# Fitting an antibody to a DUF2007 domain

How does a binder cover a surface that is both greasy and charged? This site, on a DUF2007 domain-containing protein from an Armatimonadota bacterium, combines a loop rich in prolines and aromatic rings with nearby aspartates and an arginine. Burying nonpolar groups is generally favorable, while burying a charge without a partner is costly.

Target sequence: MDMRWYILGERERQRIGQFVAVAAAYDDMTATLVRDHLLQNGIDAAFPPVFTLYWSKPTRIWVHADDEAEALRLLEELRARWVSN

Starting antibody Fv: VH: DVQLQESGPSLVKPSQTLSLTCSVTGDSIKYESRSWIRKFPGNRLEYMGFVTGKRLKLYNPSLKSRISITRDTSKNQYYLDLNSVTTEDTATYYCANGPVEYWGQGTLVTVSA VL: DIVLTQSPATLSVTPGNSVSLSCRASQSVDDELHWYQQKSHESPRLLIKYVSQRASGIPSRFSGSGSGTDFTLSINSVETEDFGMYFCQQSDLFLATFGGGTKLEIK

The two are predicted to dock like this:
């Protein structure tokens, strides 16, 4: 299955206030699945308050800065399961 | 259909806290961004800030020390508190959803001695 | 901070004629430029999102264009229900700012 999301590298993890971007997704369904994975594991995760994803820019998934390390760990685990052959 | 309705006092004295409630029907506030916007006399609009998730909030810097936006997901309501008001805070206050697509009807709050 | 400057402040038009409303940004806002209409005694409503995408239910006589710092809302053949205030809005990731508005009134 094609992977339609990715974990943001250190220099791409934009910070606004106490928010930090940790992942990006290329479509609404994938973005929701990634966000919900974090929520199900106790990480307060959100989209920015923008209209529906459209065409060329992925939606970023944001978490509280205190949760950055745990969020990244959970995302790495999810990525490993997603790309298995 | 999604509906948003503001409620609270129409008159507040200077130095007091303005407190408003937004009641939402037809949609859950749990996972979506919810915001407050105000319109001053003379038709100037100001985005005040938003809340999303449990702890994820951001406020307009011009209001940062005075504003608090909170929510109660069990009541499907969110709230605006604006401290230390002056007559310059007289405005029509709107609640709005995520990307500001749906607006409440607005409530006029007058700050006067 | 991004400032949106709308012009003209007031635009008088006879129904049936076409008009264009200008919004200029103090710096590039990419395609994060949206338009709202507010009729007398009503709440604002979304007209156009992302420069040129009409929101649901918006008549095709409304269109948006522009790029970089210069944006235009066009109303082809203005109808009597179109009179009111028009606002442009940009998003700075999370916090929006609005233009000062253009009042569209009957000539």
């Amino acid at each position: 299955m094609d992977m339609r999301w990715y974990i943001l590298g250190e220099r791409e993890r934009q910070r606004i206030g106490q928010f930090v971007a940790v992942a990006a997704a290329y479509d609404d369904m994938t973005a929701t699945l990634v966000r919900d994975h974090l929520l199900q594991n106790g990480i307060d995760a959100a989209f920015p308050p923008v209209f529906t994803l459209y065409w060329s820019k992925p939606t970023r998934i944001w978490v509280h800065a205190d949760d950055e390390a745990e969020a990244l760990r959970l995302l790495e685990e999810l990525r490993a399961r997603w790309v298995s052959n | 259909d999604v509906q948003l309705q503001e409620s609270g006092p129409s008159l507040v004295k200077p130095s007091q806290t303005l407190s408003l409630t937004c009641s939402v029907t037809g949609d859950s506030i749990k996972y979506e961004s919810r915001s407050w916007i105000r319109k001053f006399p003379g038709n100037r609009l100001e985005y005040m800030g938003f809340v999303t998730g449990k702890r994820l909030k951001l406020y307009n810097p011009s209001l940062k020390s005075r504003i608090s936006i909170t929510r109660d997901t069990s009541k499907n309501q969110y709230y605006l508190d604006l401290n230390s008001v002056t007559t310059e805070d007289t405005a029509t206050y709107y609640c709005a959803n995520g990307p500001v697509e749906y607006w409440g009807q607005g409530t006029l709050v007058t700050v006067s001695a | 901070d991004i400032v949106l400057t709308q012009s003209p402040a007031t635009l008088s038009v006879t129904p049936g004629n076409s008009v264009s409303l200008s919004c200029r940004a103090s710096q590039s806002v990419d395609d994060e430029l949206h338009w709202y209409q507010q009729k007398s005694h009503e709440s604002p409503r979304l007209l156009i999102k992302y420069v040129s995408q009409r929101a649901s239910g918006i008549p095709s006589r409304f269109s948006g264009s522009g790029s970089g710092t210069d944006f235009t809302l066009s109303i082809n053949s203005v109808e009597t229900e179109d009179f009111g205030m028009y606002f442009c809005q940009q998003s700075d990731l999370f916090l929006a700012t609005f233009g000062g508005g253009t009042k569209l009134e009957i000539k």

All structures and binding outcomes here come from computation, with none measured. Binder residues carry a VH or VL label, and unlabelled residues belong to the target. Numbering is sequential along each chain. Each mutant is made from, and compared with, the running best, which is initially the starting Fv.

## CDR-H2 and the CDR1 loops

Could VH R55Y + VH L56Y boost binding to the target?

Result: No, predicted binding falls sharply. Originally, VH R55 forms a salt bridge with D67, rests against H64 and makes a backbone hydrogen bond to D44. VH L56 nestles among F19, D44, A45, A46 and H64. The mutant cannot be placed reliably on the target. The tyrosines may crowd this area, but their effects cannot be separated.

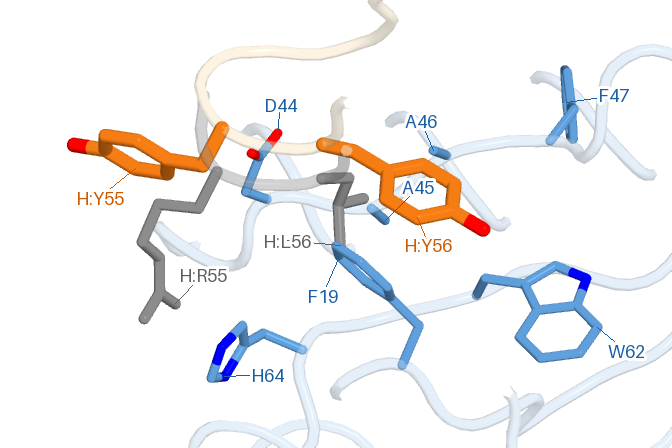
VH R55Y + VH L56Y near F19, D44 and H64, with old side chains gray, new ones orange and target residues blue. Here and below, any dashes link polar atoms that lie close in one sampled model; some don't hold up in repeat predictions, and the text doesn't count them.

Say we engineer VH S33K + VL D31N into the binder. Gain, loss or no real change?

Result: A large predicted loss. VH S33 only grazes F47 and P49, while VL D31 lies against Y54. Again, no trustworthy binding arrangement emerges. A long, charged lysine may fit poorly beside that nonpolar loop, though the VL change could also contribute.

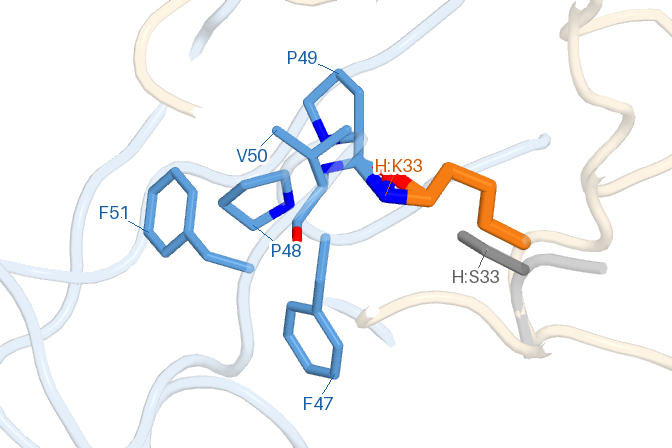
VH S33K beside F47, P48 and P49.

## CDR-H3 and the flanks of the site

Is there any binding penalty from VH P99F?

Result: Yes, the prediction shows a penalty. Phenylalanine touches V50 and F51, just as proline does. VL S91 picks up V50, but VL K49 loses F51. Proline's compact ring and restricted backbone may shape CDR-H3 in a way the larger residue cannot.

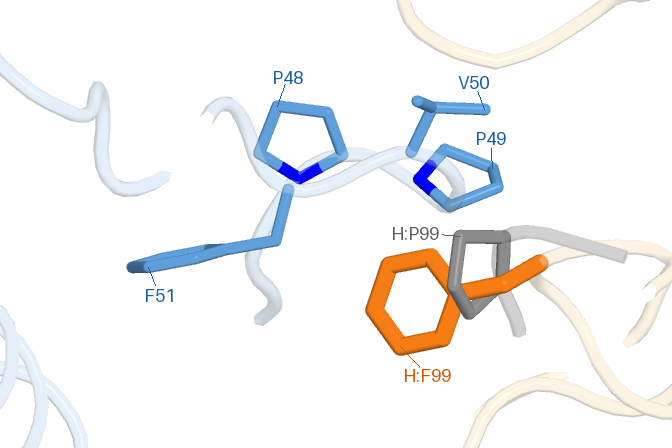
VH P99F beside V50 and F51.

Does VH Y31I + VH L58R give better affinity than the running best has?

Result: No, predicted affinity is poorer. VH Y31 leans on L39 in a target helix, whereas isoleucine finds no lasting contact. The arginine at VH 58 lies against I16 and F19, which leucine merely brushes, and VL Y50 loses its hydrogen bond to the F51 backbone. Shorter reach at VH 31 or a charge beside nonpolar residues could be responsible.

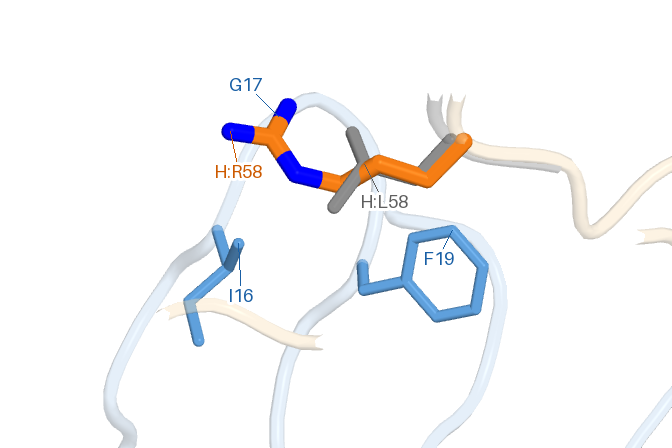
VH L58R beside I16 and F19.

Could VH Y31F strengthen binding?

Result: No, binding is expected to stay about level. Phenylalanine keeps the contact with L39, although VL Y50 slips away from Y54. The ring seems sufficient here without the hydroxyl. The starting Fv remains the running best.

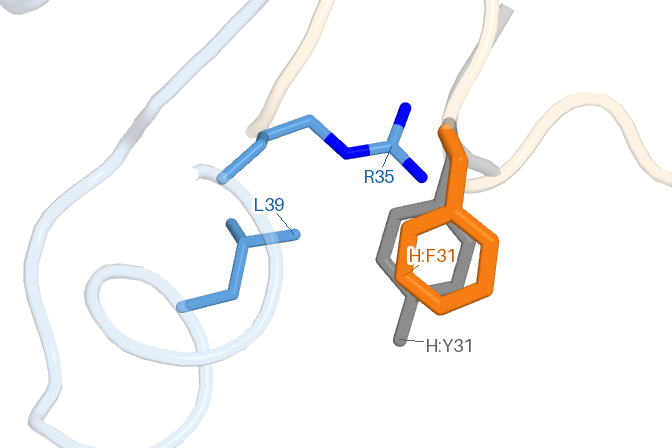
VH Y31F near R35 and L39.

## The light chain and the target's loops

Suppose we introduce VL Y50W. Does binding rise, fall or hold?

Result: A large predicted gain. In CDR-L2, tyrosine lies against F51 and Y54 and hydrogen-bonds to the F51 backbone. Tryptophan gives up that bond and Y54, keeps the packing against F51 and reaches L53. Elsewhere, VH Y31 meets R35. The broad indole ring probably covers this greasy loop better. This mutant becomes the running best.

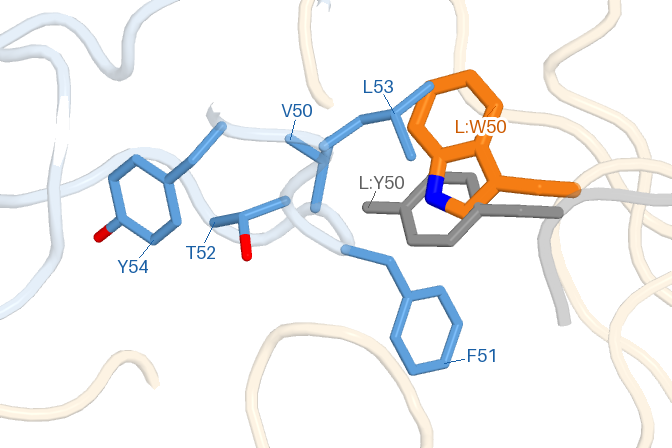
VL Y50W beside F51, L53 and Y54.

Does VH K57F + VL L93N carry a binding penalty?

Result: None; the prediction shows a bonus. VH K57 scarcely reaches F19, while the new phenylalanine makes a backbone hydrogen bond to Q18. Asparagine at VL 93 retains leucine's contact with I16, and VL W50 adds T52. A backbone bond does not require a ring, so any benefit from phenylalanine may come through the positioning of its loop. Neither change is isolated, and both are carried forward.

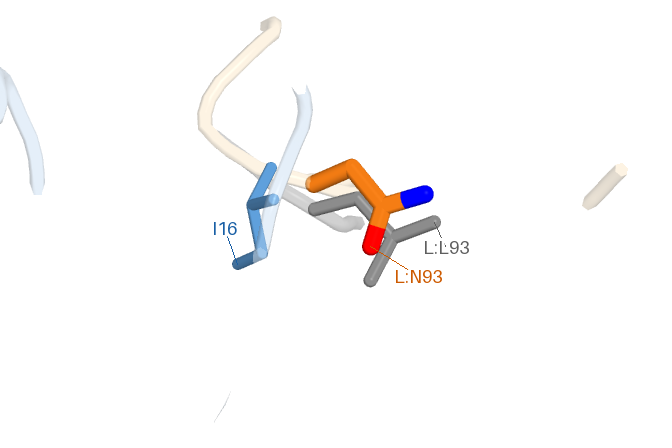
VL L93N beside I16.

## CDR-H2 along D44 and Q18

Does VH K54R bring higher affinity than the running best?

Result: No, computed affinity is about equal. Both residues make a backbone hydrogen bond to D44, and both are long and positive. The swap changes little and is not kept.

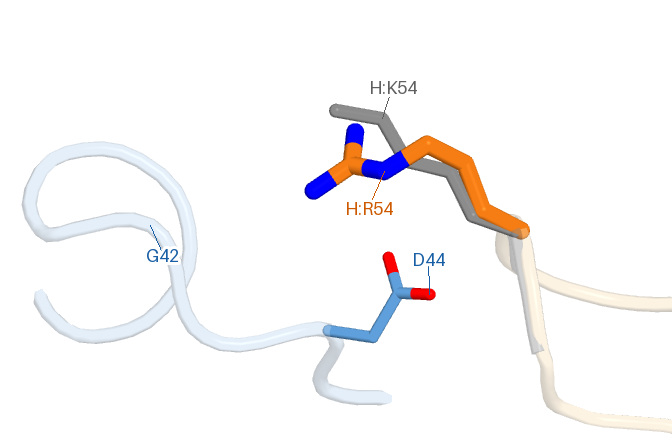
VH K54R near G42 and D44.

Could VH L56N + VL W50L improve binding?

Result: No, predicted binding drops steeply. Asparagine at VH 56 keeps F19 and hydrogen-bonds to the D44 backbone, but loses leucine's packing against D44, A45 and H64. Leucine at VL 50 holds only F51, giving up L53 and T52, including a hydrogen bond that tryptophan now makes to the T52 backbone. VL N93 also leaves I16, and VL F94 leaves F19. The new polar bond apparently cannot repay the packing lost on both chains.

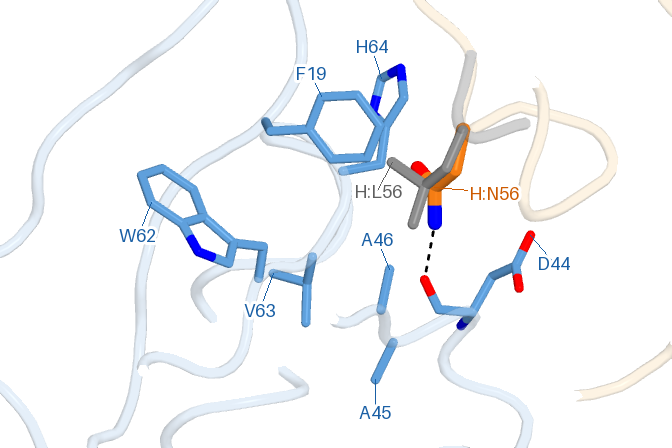
VH L56N among F19, D44, A45 and H64.

Say we make VH R55L + VH F57Y. Gain, loss or no real change?

Result: No real change in the prediction. Leucine gives up arginine's salt bridge with D67 and its contact with H64, and its backbone hydrogen bond goes to D44 instead of Q18. Tyrosine at VH 57 preserves the backbone bond to Q18, while VH K54 gains packing against D44 and VH Y31 loses a backbone bond to R35. The salt bridge thus appears dispensable, unless other effects offset its loss. The running best stands.

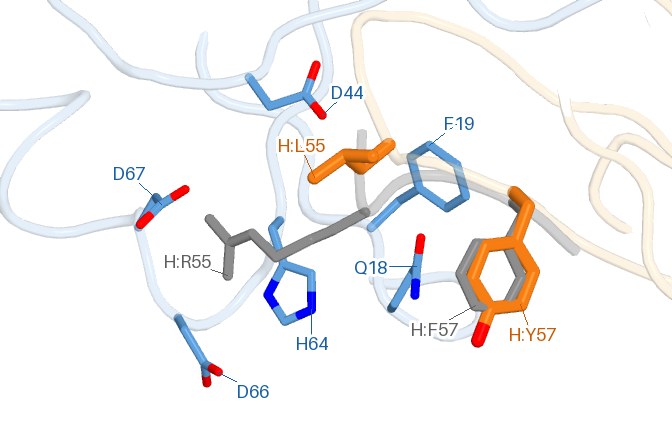
VH R55L + VH F57Y near Q18, H64 and D67.

Is there a cost to binding from VH F57L + VL Q89T?

Result: Yes, a heavy predicted penalty. Leucine at VH 57 loses the backbone bond to Q18 and only skims F19. VL Q89 has a faint contact with F51, which threonine does not sustain. The light chain gains contacts with Y54 and V50, but VH T52 loses F19, VH P99 loses V50 and VL N93 loses I16. This suggests a shift in how the whole Fv sits, which either change could cause.

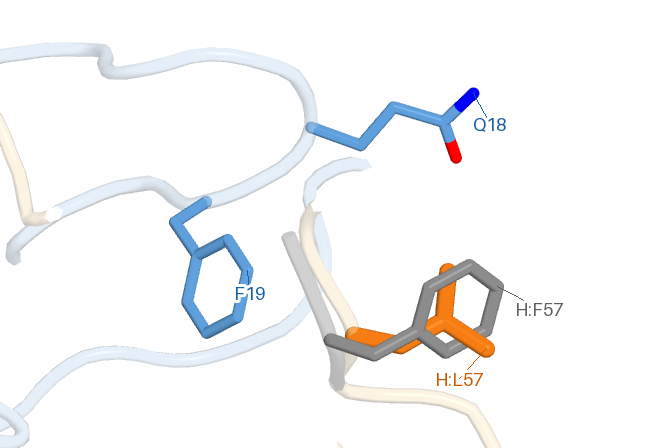
VH F57L near Q18 and F19.

## Around L39 and the proline pair

Does VH S33A + VH G53F give higher affinity than the running best has?

Result: Yes, predicted affinity is better. Alanine keeps the contact that serine now makes with P49. VH G53 hardly touches D44, whereas phenylalanine spreads across L39, D44 and A45. VH E32 gains a salt bridge with R35 and VH L56 reaches V63, although VH Y31 loses its backbone bond to R35 and VH T52 leaves F19. The ring plausibly fills vacant space, but alanine may also help. Both changes join the running best.

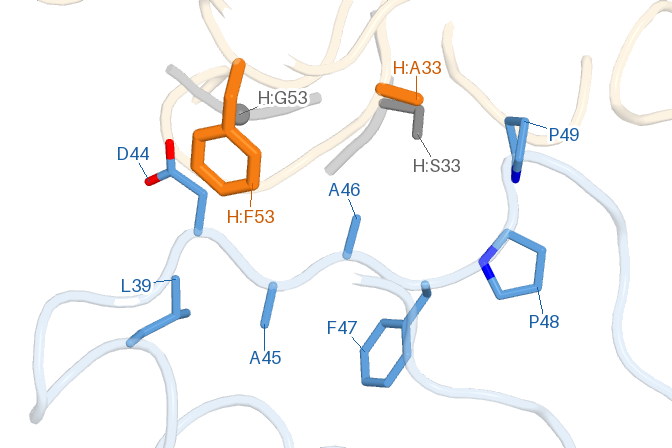
VH S33A + VH G53F near L39, D44, A45 and P49.

Could VH E32F + VL F94L boost binding?

Result: No, binding is expected to weaken greatly. VH 32 trades its salt bridge with R35 for packing against F47. In CDR-L3, leucine at VL 94 keeps I16, F19, P48 and W62 but misses P49. VH Y31 regains its bond to R35, yet VH F53 loses A45, VH L56 loses V63 and VH E101 loses F51. The missing charge pair, the smaller side chain in a nonpolar hollow, or both may explain the drop.

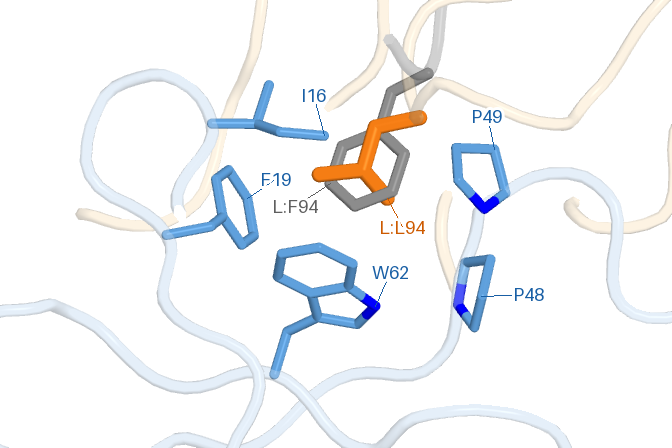
VL F94L among I16, F19, P48, P49 and W62.

Suppose we build in VH P99S + VH V100R. Does binding rise, fall or hold?

Result: A large predicted loss. VH P99 covers P49, V50 and F51, while serine retains only F51. Arginine replaces a valine that just brushes F51, and it hydrogen-bonds to the P49 backbone. VL E32 gains a salt bridge with the target's K57, but VH contacts with A45, V63 and F51 disappear elsewhere. As with VH P99F, removing proline may disturb the loop's shape, and the added charge may carry its own cost.

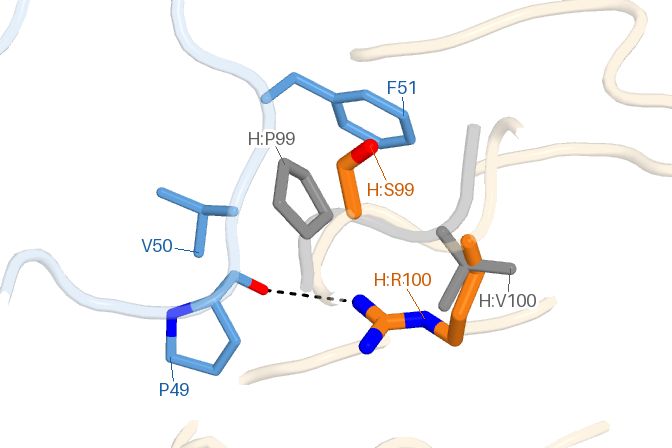
VH P99S + VH V100R beside P49, V50 and F51.

Is there any binding penalty from VH F53K + VH F57L?

Result: Yes, a severe one is predicted. Lysine at VH 53 keeps D44 but loses L39 and A45. VH Y31 also leaves L39, while VH E32 gains A46 and VH L56 gains A45. At VH 57, both side chains only graze F19. Uncovering L39 is a plausible cause, but VH F57L features in an earlier steep loss too, so it may contribute in ways the contacts do not reveal.

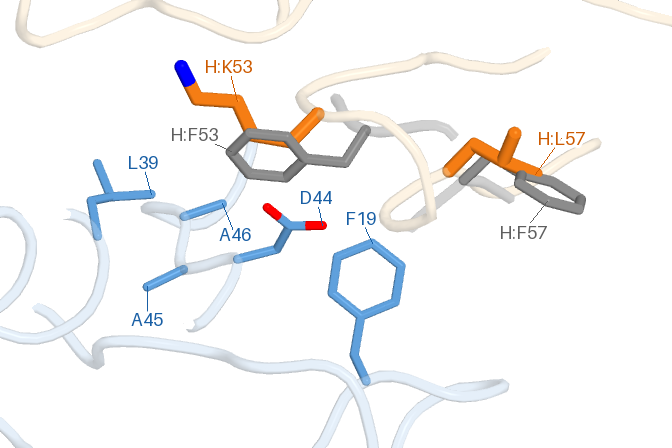
VH F53K + VH F57L near F19, L39, D44 and A45.

## The assembled interface

The best design overall combines VH S33A + VH G53F + VH K57F with VL Y50W + VL L93N. It is predicted to bind far better than the starting Fv, with a confidently modelled interface.

Final sequences: VH: DVQLQESGPSLVKPSQTLSLTCSVTGDSIKYEARSWIRKFPGNRLEYMGFVTFKRLFLYNPSLKSRISITRDTSKNQYYLDLNSVTTEDTATYYCANGPVEYWGQGTLVTVSA VL: DIVLTQSPATLSVTPGNSVSLSCRASQSVDDELHWYQQKSHESPRLLIKWVSQRASGIPSRFSGSGSGTDFTLSINSVETEDFGMYFCQQSDNFLATFGGGTKLEIK

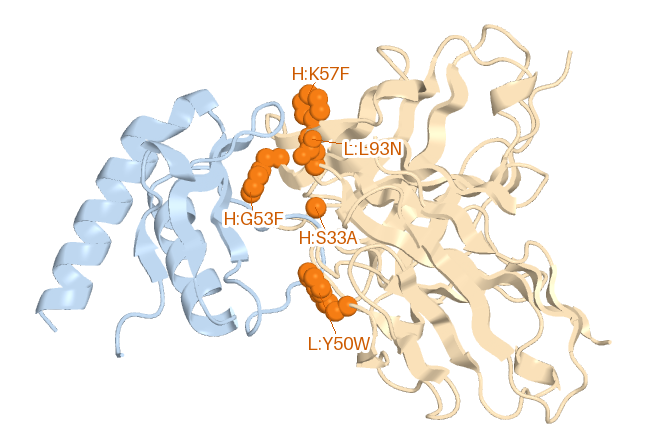
The final complex, with the target pale blue, the binder pale orange and side chains that differ from the start as orange spheres.

## What this target wants

The predictions favor broad nonpolar coverage. The clearest evidence comes from single changes: tryptophan at VL 50, against F51, T52 and L53, and proline at VH 99, against P49, V50 and F51. VH E101, VL H34, VL L46 and VL K49 also surround F51. At VH 31, either tyrosine or phenylalanine serves against L39.

Paired changes give less certain support for phenylalanine at VH 53 over L39 and A45, leucine at VH 56 beside F19 and H64, and phenylalanine at VL 94 among I16, F19, the prolines and W62. They also favor a small residue at VH 33, an aromatic at VH 57 and glutamate at VH 32 opposite R35. VH 54 accepts lysine or arginine, and VH R55 appears replaceable by leucine despite its salt bridges with D66 and D67 in the final model.

The predictions argue against replacing VH P99, shrinking the aromatics at VL 50, VL 94, VH 53 or VH 57, and putting tyrosines at both VH 55 and VH 56. They also discourage long positive side chains beside the nonpolar patches, and trading close packing for a new polar contact.